The target is an ArsR family transcriptional regulator from Maridesulfovibrio sp.: MDYPERVAQHLRITILRFLQEEANYALNEDILLDLTVEYAFDRDSSRLRKELRWLEDQGLVELKDVNGLYIATLTKRGSDVANGKKHDGVKKPEPRL

Our starting binder is a nanobody, numbered sequentially along its chain: EVQLVESGGGLVQPGGSLRLSCAASGSTFGVLLMAWYRQAPGKGRELVAGIMRSGYTLYADSVKGRFTISRDNAKNTLYLQMNSLRPEDTAVYYCAFLIRTRDGNGVDKYWGQGTLVTVSS

Predicted complex (target, then binder):
Amino acid sequence: MDYPERVAQHLRITILRFLQEEANYALNEDILLDLTVEYAFDRDSSRLRKELRWLEDQGLVELKDVNGLYIATLTKRGSDVANGKKHDGVKKPEPRL
Amino acid sequence: EVQLVESGGGLVQPGGSLRLSCAASGSTFGVLLMAWYRQAPGKGRELVAGIMRSGYTLYADSVKGRFTISRDNAKNTLYLQMNSLRPEDTAVYYCAFLIRTRDGNGVDKYWGQGTLVTVSS
């Protein structure tokens, strides 16, 4: 079942922003699932994996499979997008206050 | 172990303002997200606003432009400034901190006890 593209674009920027917050720019998918659920995204690990793979295909993250669990690491291009660089399929981050 | 204590709730007229505080005791090292939630009678708990370590904020659509989340790292305190309050904002407000586990592979979620906000004529 497809969910709206607007929701997907919001999930994508949310993932990139959480990765940007980390000193090593990396989080495993279980942490990402817990964090994204807080923004009313469904707890849906297969959907999260689909979006992580999309982000990797776009060159915005790198994925490493460690014993069946993805670790996502932000790329330089992903960091630029997290900070506001335009990228089709990713919602612009919210302005800082 | 982290303990969270909310304060600042109360009765206020429509159009009024309140400032909620959430004081954290214990170590917040490794915090990933600090957030306010609310739960109205007969409804589920919903996110109101969140703030990441860097200060990046997110808001529910229903409160954008009226509520401001902020924090004071020196006092280990999270705030929610609520302006232009309406009867539909009536709820118990909870703060939550999501903190990376000691081994770094997971997240623990800590909740406060809640503070009641009533918006009524």

Every structure and outcome here comes from computational prediction, and none from a laboratory measurement.

We begin with Leu58Asp + Arg100Lys. In the binder's CDR2, Leu58 rests against target Tyr39, while in CDR3, Arg100 pairs with target Glu22 and touches Ile31. These substitutions are predicted to strengthen binding, so this becomes the parent sequence, the one we build on. Lys100 keeps only the salt bridge. Asp58 stays against Tyr39 and adds a hydrogen bond to target His10, which may outweigh the like charge of target Glu94 nearby.

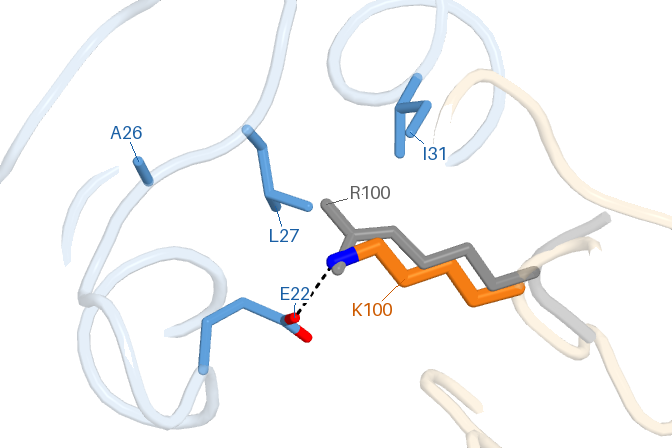
Arg100Lys near target Glu22 and Ile31, with the old side chain gray, the new one orange and target residues blue. The close-ups each come from a single predicted structure, whose polar contacts are dashed; a bond that most other predictions lack is treated as absent in the text.

Next comes Arg53Lys + Tyr56Asp, both in CDR2. Arg53 bonds to the backbone of target Glu21 and pairs with Glu22; Tyr56 lies against target Arg17, Pro93 and Glu94. With this pair, predicted binding weakens. Asp56 gains salt bridges to target Arg17 and Arg96, but sits near the negative Glu21, and Lys53 loses both polar links. Those costs may exceed the gain.

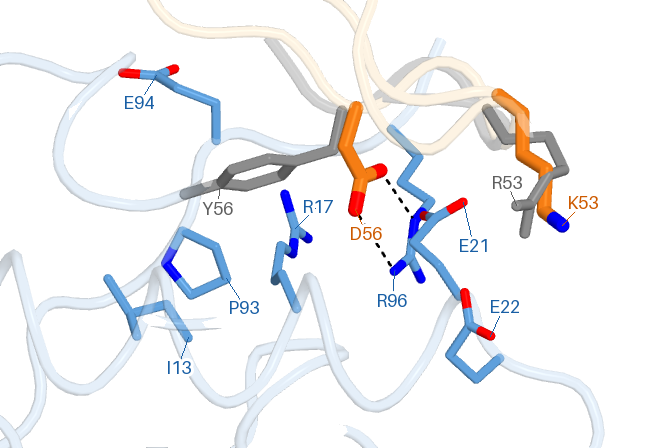
Arg53Lys + Tyr56Asp with target Arg17, Glu21, Glu22 and Arg96.

Now take Met52Pro + Asp58Thr. Met52 nestles against target Arg17, Phe18 and Glu21, and Asp58 bonds to target His10. If the binder undergoes these substitutions, the complex is expected to form far less readily. Pro52 only grazes the target and Thr58 loses the His10 bond; either could be responsible.

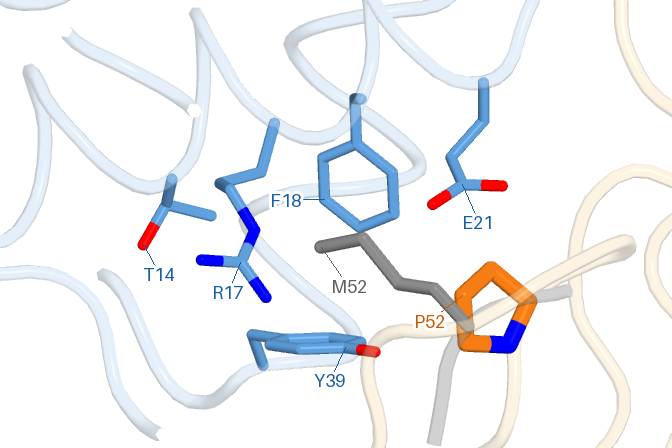
Met52Pro with target Arg17, Phe18, Glu21 and Tyr39.

Ser54Leu replaces a serine whose side chain hydrogen-bonds to target Arg17 and Glu21. The modelled binder holds the target less firmly, so the parent sequence stays. Leucine lies against Glu21 and keeps a backbone bond to it, but the hydroxyl's bonds go, as does binder Arg53's salt bridge. In this background, the new packing apparently fails to compensate.

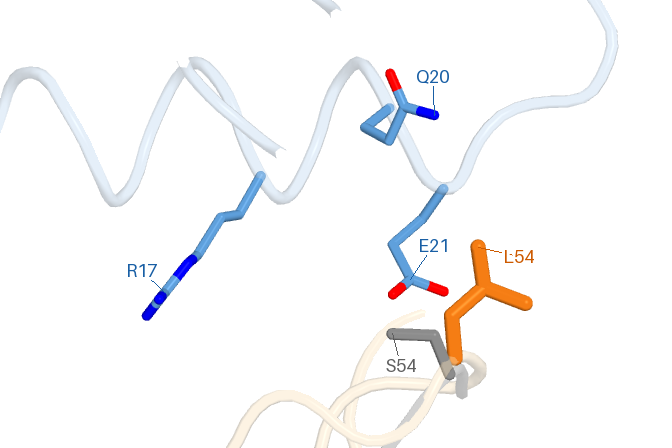
Ser54Leu beside target Arg17, Gln20 and Glu21.

Met52Phe returns us to the methionine against target Arg17, Phe18 and Glu21. In predicted binding, this design is superior to the parent sequence, and we carry it forward. Phe52 touches the same three residues, and its broad, rigid ring probably fits them better. In the framework, binder Tyr37 now bonds to the target backbone at Glu38 and Tyr39.

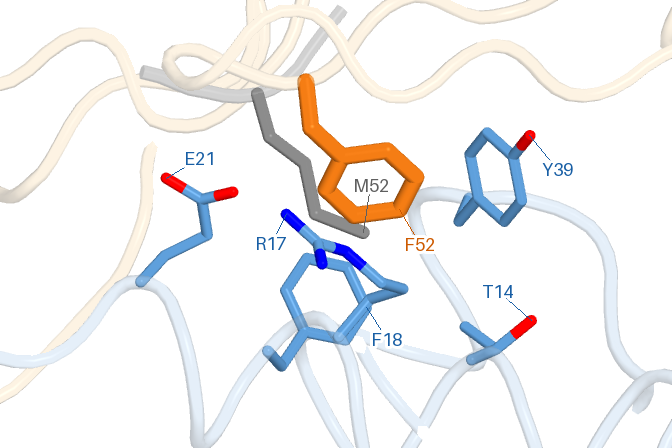
Met52Phe with target Arg17, Phe18 and Glu21.

Over in CDR3, Leu98His changes a leucine that leans on target Glu38 and Tyr39. What it does to computed binding is reduce it sharply. No reliable arrangement of the complex emerges, so we have no new contacts to inspect. Plausibly, a polar ring is a poor substitute for leucine against Tyr39.

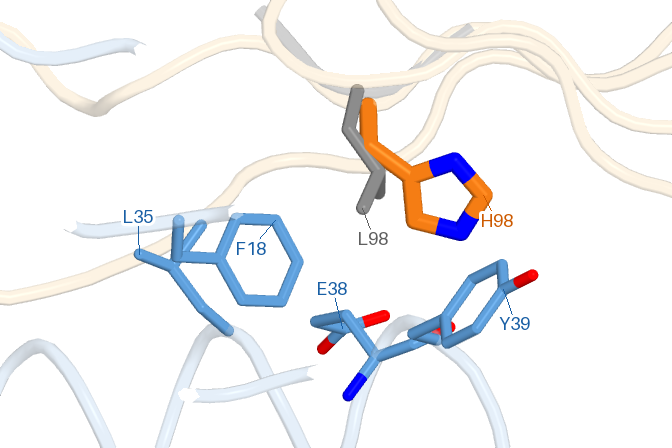
Leu98His overlaid on the parent pose, with target Leu35, Glu38 and Tyr39.

Consider Leu32Gln + Val107Asn. In CDR1, Leu32 only brushes target Glu22 and Leu35, while Val107 of CDR3 sits against that same Leu35. The pair is predicted to weaken binding greatly, and the binder cannot be placed with confidence. Two amides may be unwelcome beside a hydrophobic leucine, though we cannot separate their effects.

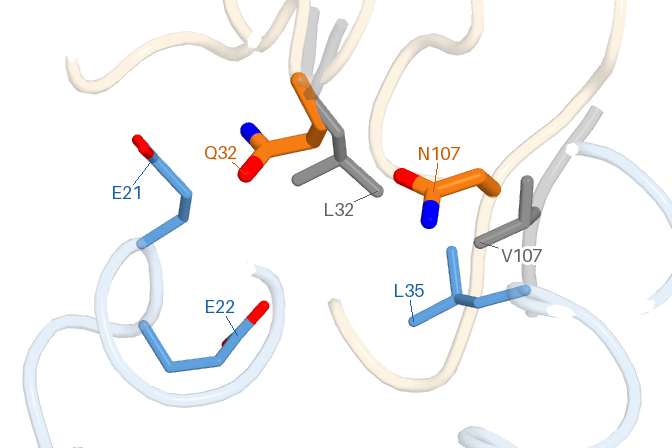
Leu32Gln + Val107Asn on the parent pose, near target Glu21, Glu22 and Leu35.

The next design is Tyr56Phe + Asp58Thr. Tyr56 currently touches target Arg17; Asp58 hydrogen-bonds to target His10 and Tyr39 and forms a salt bridge with Lys91. With these changes, predicted binding falls steeply, leaving no dependable structure. Threonine is short and uncharged, so losing the aspartate's network is a plausible cause.

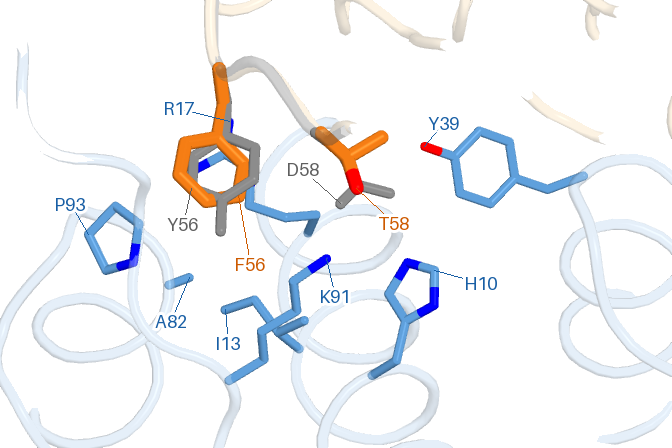
Tyr56Phe + Asp58Thr on the parent pose, with target His10, Arg17, Tyr39 and Lys91.

Asp58Phe + Tyr59Phe changes that same aspartate and its neighbor, which touches target Glu94 and bonds through its backbone to target Lys91. This complex is expected to form much less readily, and its geometry is uncertain. A phenyl ring at 58 offers neither charge nor hydrogen bonds, which may explain the result.

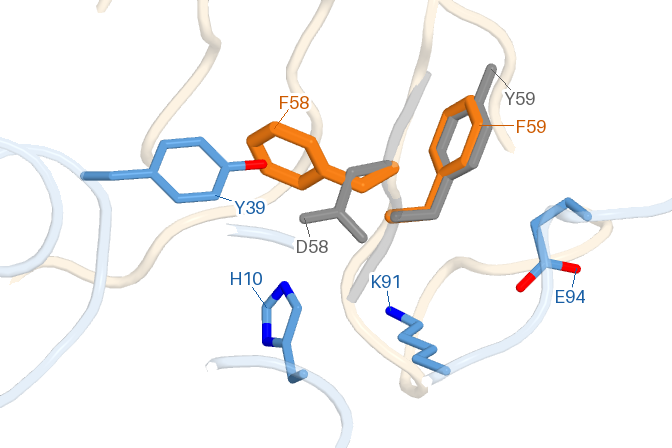
Asp58Phe + Tyr59Phe on the parent pose, with target His10, Tyr39, Lys91 and Glu94.

Ser54Leu + Tyr56Phe combines two substitutions we have met. Here Ser54 bonds to target Glu21, and Tyr56 rests on target Arg17. The modelled binder holds the target more firmly, and both join the parent sequence. Leu54 covers target Gln20 and Glu21, while Phe56 keeps Arg17 and reaches target Gln20, Ala82 and Asn83. Since Leu54 was unfavorable earlier, either Phe56 supplies the gain or the leucine's value depends on its neighbors, now including Phe52.

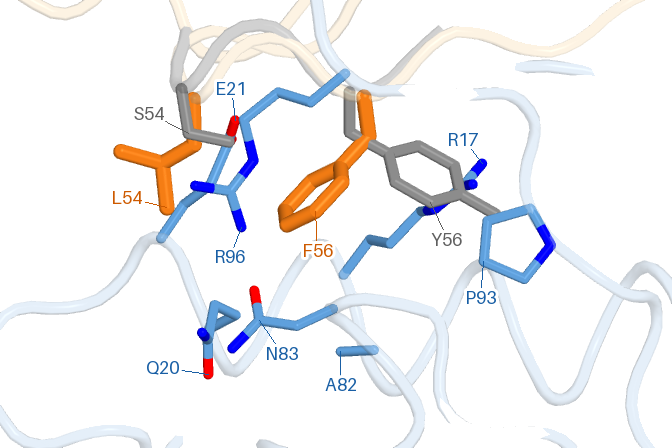
Ser54Leu + Tyr56Phe with target Arg17, Gln20, Glu21, Ala82 and Asn83.

Then we have Thr57Leu + Tyr59His. Thr57 bonds through its backbone to target Arg17, and Tyr59 contacts target Lys91 and Glu94. Predicted binding surpasses that of the parent sequence, so we keep both. The old contacts survive, Leu57 adds packing against target Glu94 and Leu97, and His59 adds hydrogen bonds to Glu94. Together they probably secure the target's C-terminal loop.

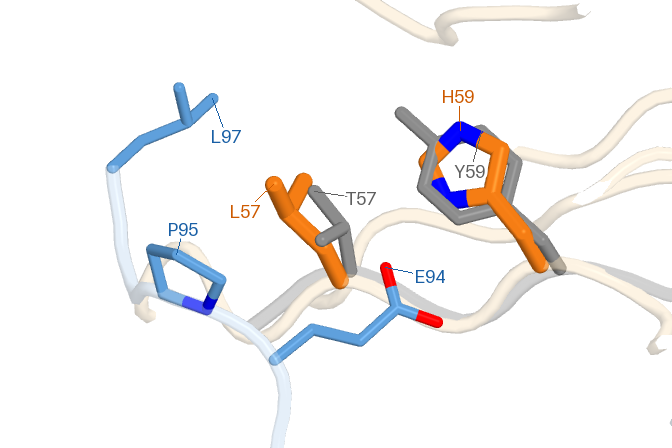
Thr57Leu + Tyr59His beside target Glu94, Pro95 and Leu97.

Gly50Phe + Gly55Tyr puts rings on two CDR2 glycines. Gly50 scarcely reaches target Tyr39, and Gly55 bonds backbone to backbone with target Leu97. The effect on computed binding is a large reduction. The binder shifts: Phe50 meets Tyr39, binder Leu33 and Tyr37 lose it, and Tyr55 bonds to target Glu21 instead. The original fit seems to lack room for one or both rings.

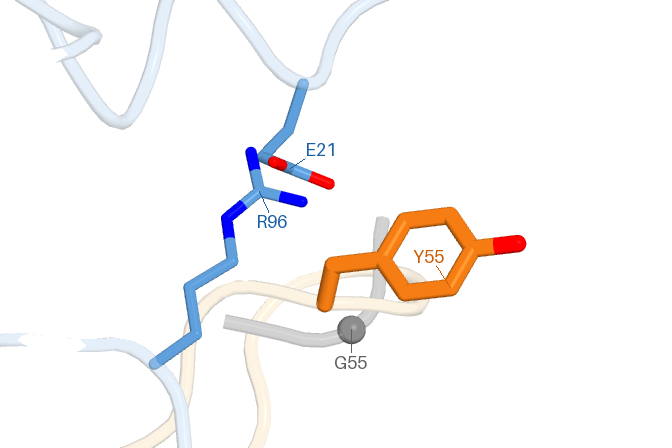
Gly55Tyr near target Glu21 and Arg96, with the parent binder overlaid on the variant's pose.

Leu33Ile + Gly55Leu alters a CDR1 leucine lying against target Phe18 and Tyr39, plus the glycine bonded to target Leu97. Binding is predicted to be much weaker, with no trustworthy placement. Position 55 may need glycine's backbone freedom, although isoleucine's different branching could also matter.

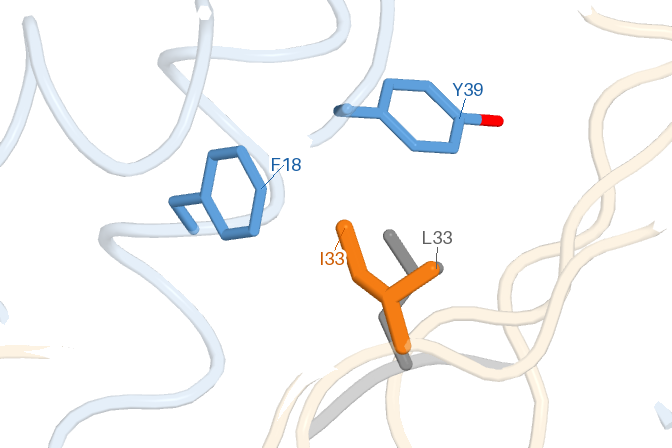
Leu33Ile on the parent pose, beside target Phe18 and Tyr39.

In Phe52Tyr + Leu57Trp, we change the ring against target Arg17, Phe18 and Glu21, and the leucine against target Glu94 and Leu97. With these substitutions, predicted binding drops sharply, and the new contacts cannot be read reliably. Both side chains grow, so crowding is possible, as is a cost for burying the hydroxyl.

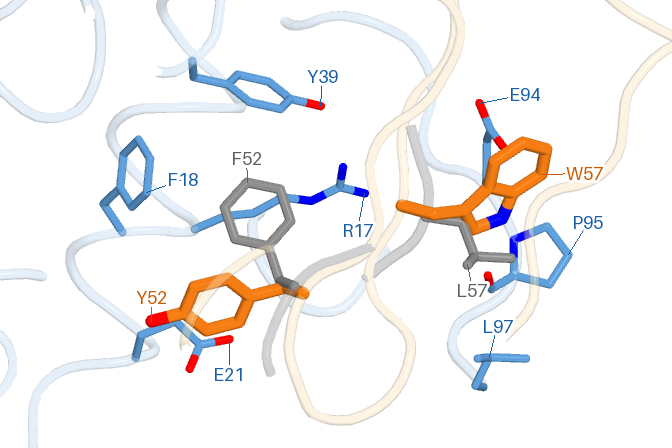
Phe52Tyr + Leu57Trp on the parent pose, with target Arg17, Phe18, Glu94 and Leu97.

Asp58His changes only the aspartate that engages target His10, Tyr39 and Lys91. The complex is expected to form far less readily, and no convincing pose appears. This time position 58 is isolated, which supports the idea that its compact, negative carboxylate suits those three partners.

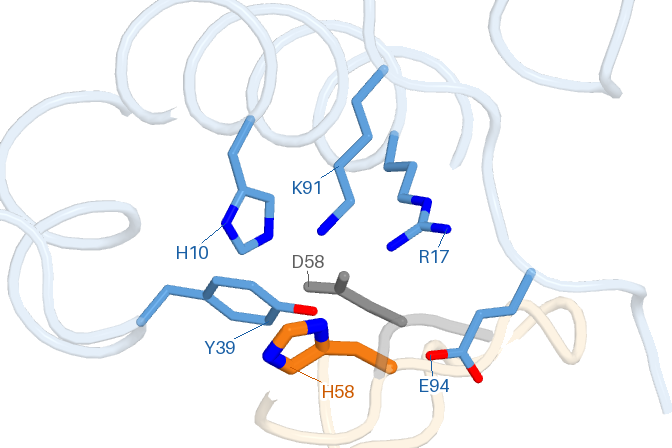
Asp58His with target His10, Tyr39, Lys91 and Glu94.

Now look at Leu32Met + His59Tyr. Leu32 currently touches target Phe18 and Glu21, and His59 bonds to target Lys91 and Glu94. The modelled binder holds the target less firmly. Met32 trades Glu21 for target Leu35, Tyr59 loses the hydrogen bonds to Glu94, and binder Gly55 releases target Leu97. A looser grip on that loop may be the reason.

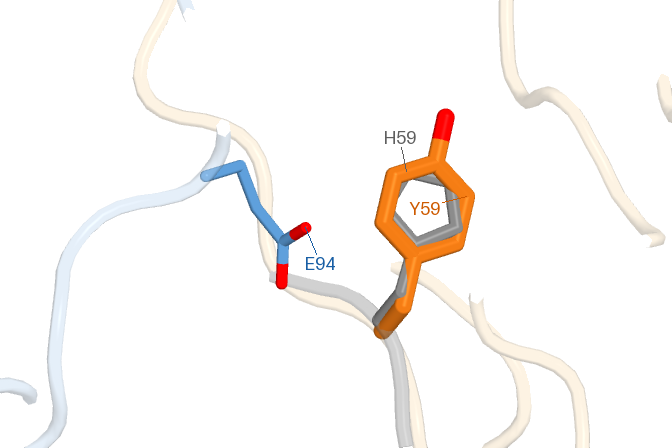
His59Tyr beside target Glu94.

Leu57Phe replaces the leucine lying against target Glu94 and Leu97. In predicted binding, this design is inferior to the parent sequence. Phe57 keeps Glu94 but exchanges Leu97 for target Arg96, and binder Asp61 loses a salt bridge to target Arg6. Leucine's shape presumably suits this loop better than an aromatic ring does.

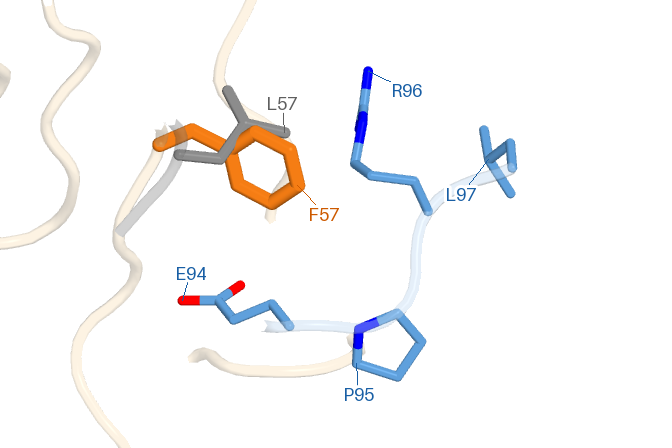
Leu57Phe with target Glu94, Pro95, Arg96 and Leu97.

The best design therefore carries Met52Phe + Ser54Leu + Tyr56Phe + Thr57Leu + Leu58Asp + Tyr59His + Arg100Lys, and is predicted to bind far better than the start: EVQLVESGGGLVQPGGSLRLSCAASGSTFGVLLMAWYRQAPGKGRELVAGIFRLGFLDHADSVKGRFTISRDNAKNTLYLQMNSLRPEDTAVYYCAFLIKTRDGNGVDKYWGQGTLVTVSS

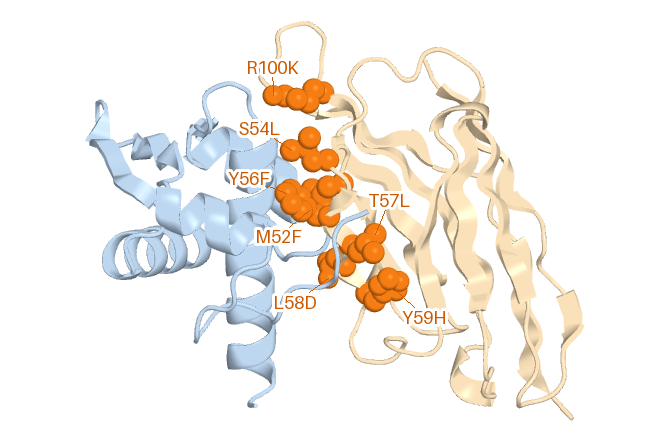
The whole final complex, with the target pale blue, the binder pale orange and the substituted side chains as orange spheres.

So what does this target want? The predictions favor an interface carried largely by CDR2. They favor phenylalanine at binder position 52, against the target helix bearing Arg17, Phe18 and Glu21, and aspartate at 58, facing target His10, Tyr39 and Lys91. Leu54 with Phe56 extends the packing along that helix, while Leu57 with His59 holds the target's C-terminal loop; each of those gains came as a pair. Outside CDR2, the predictions favor keeping hydrophobic side chains at binder position 98, and probably 32, 33 and 107, around target Phe18, Leu35 and Tyr39.

They disfavor polar replacements on that hydrophobic patch, giving up the carboxylate at 58, and aromatic rings at 57. With less certainty, because the substitutions came in pairs, they also argue against proline or tyrosine at 52 and against adding bulk to the binder's glycines at 50 and 55.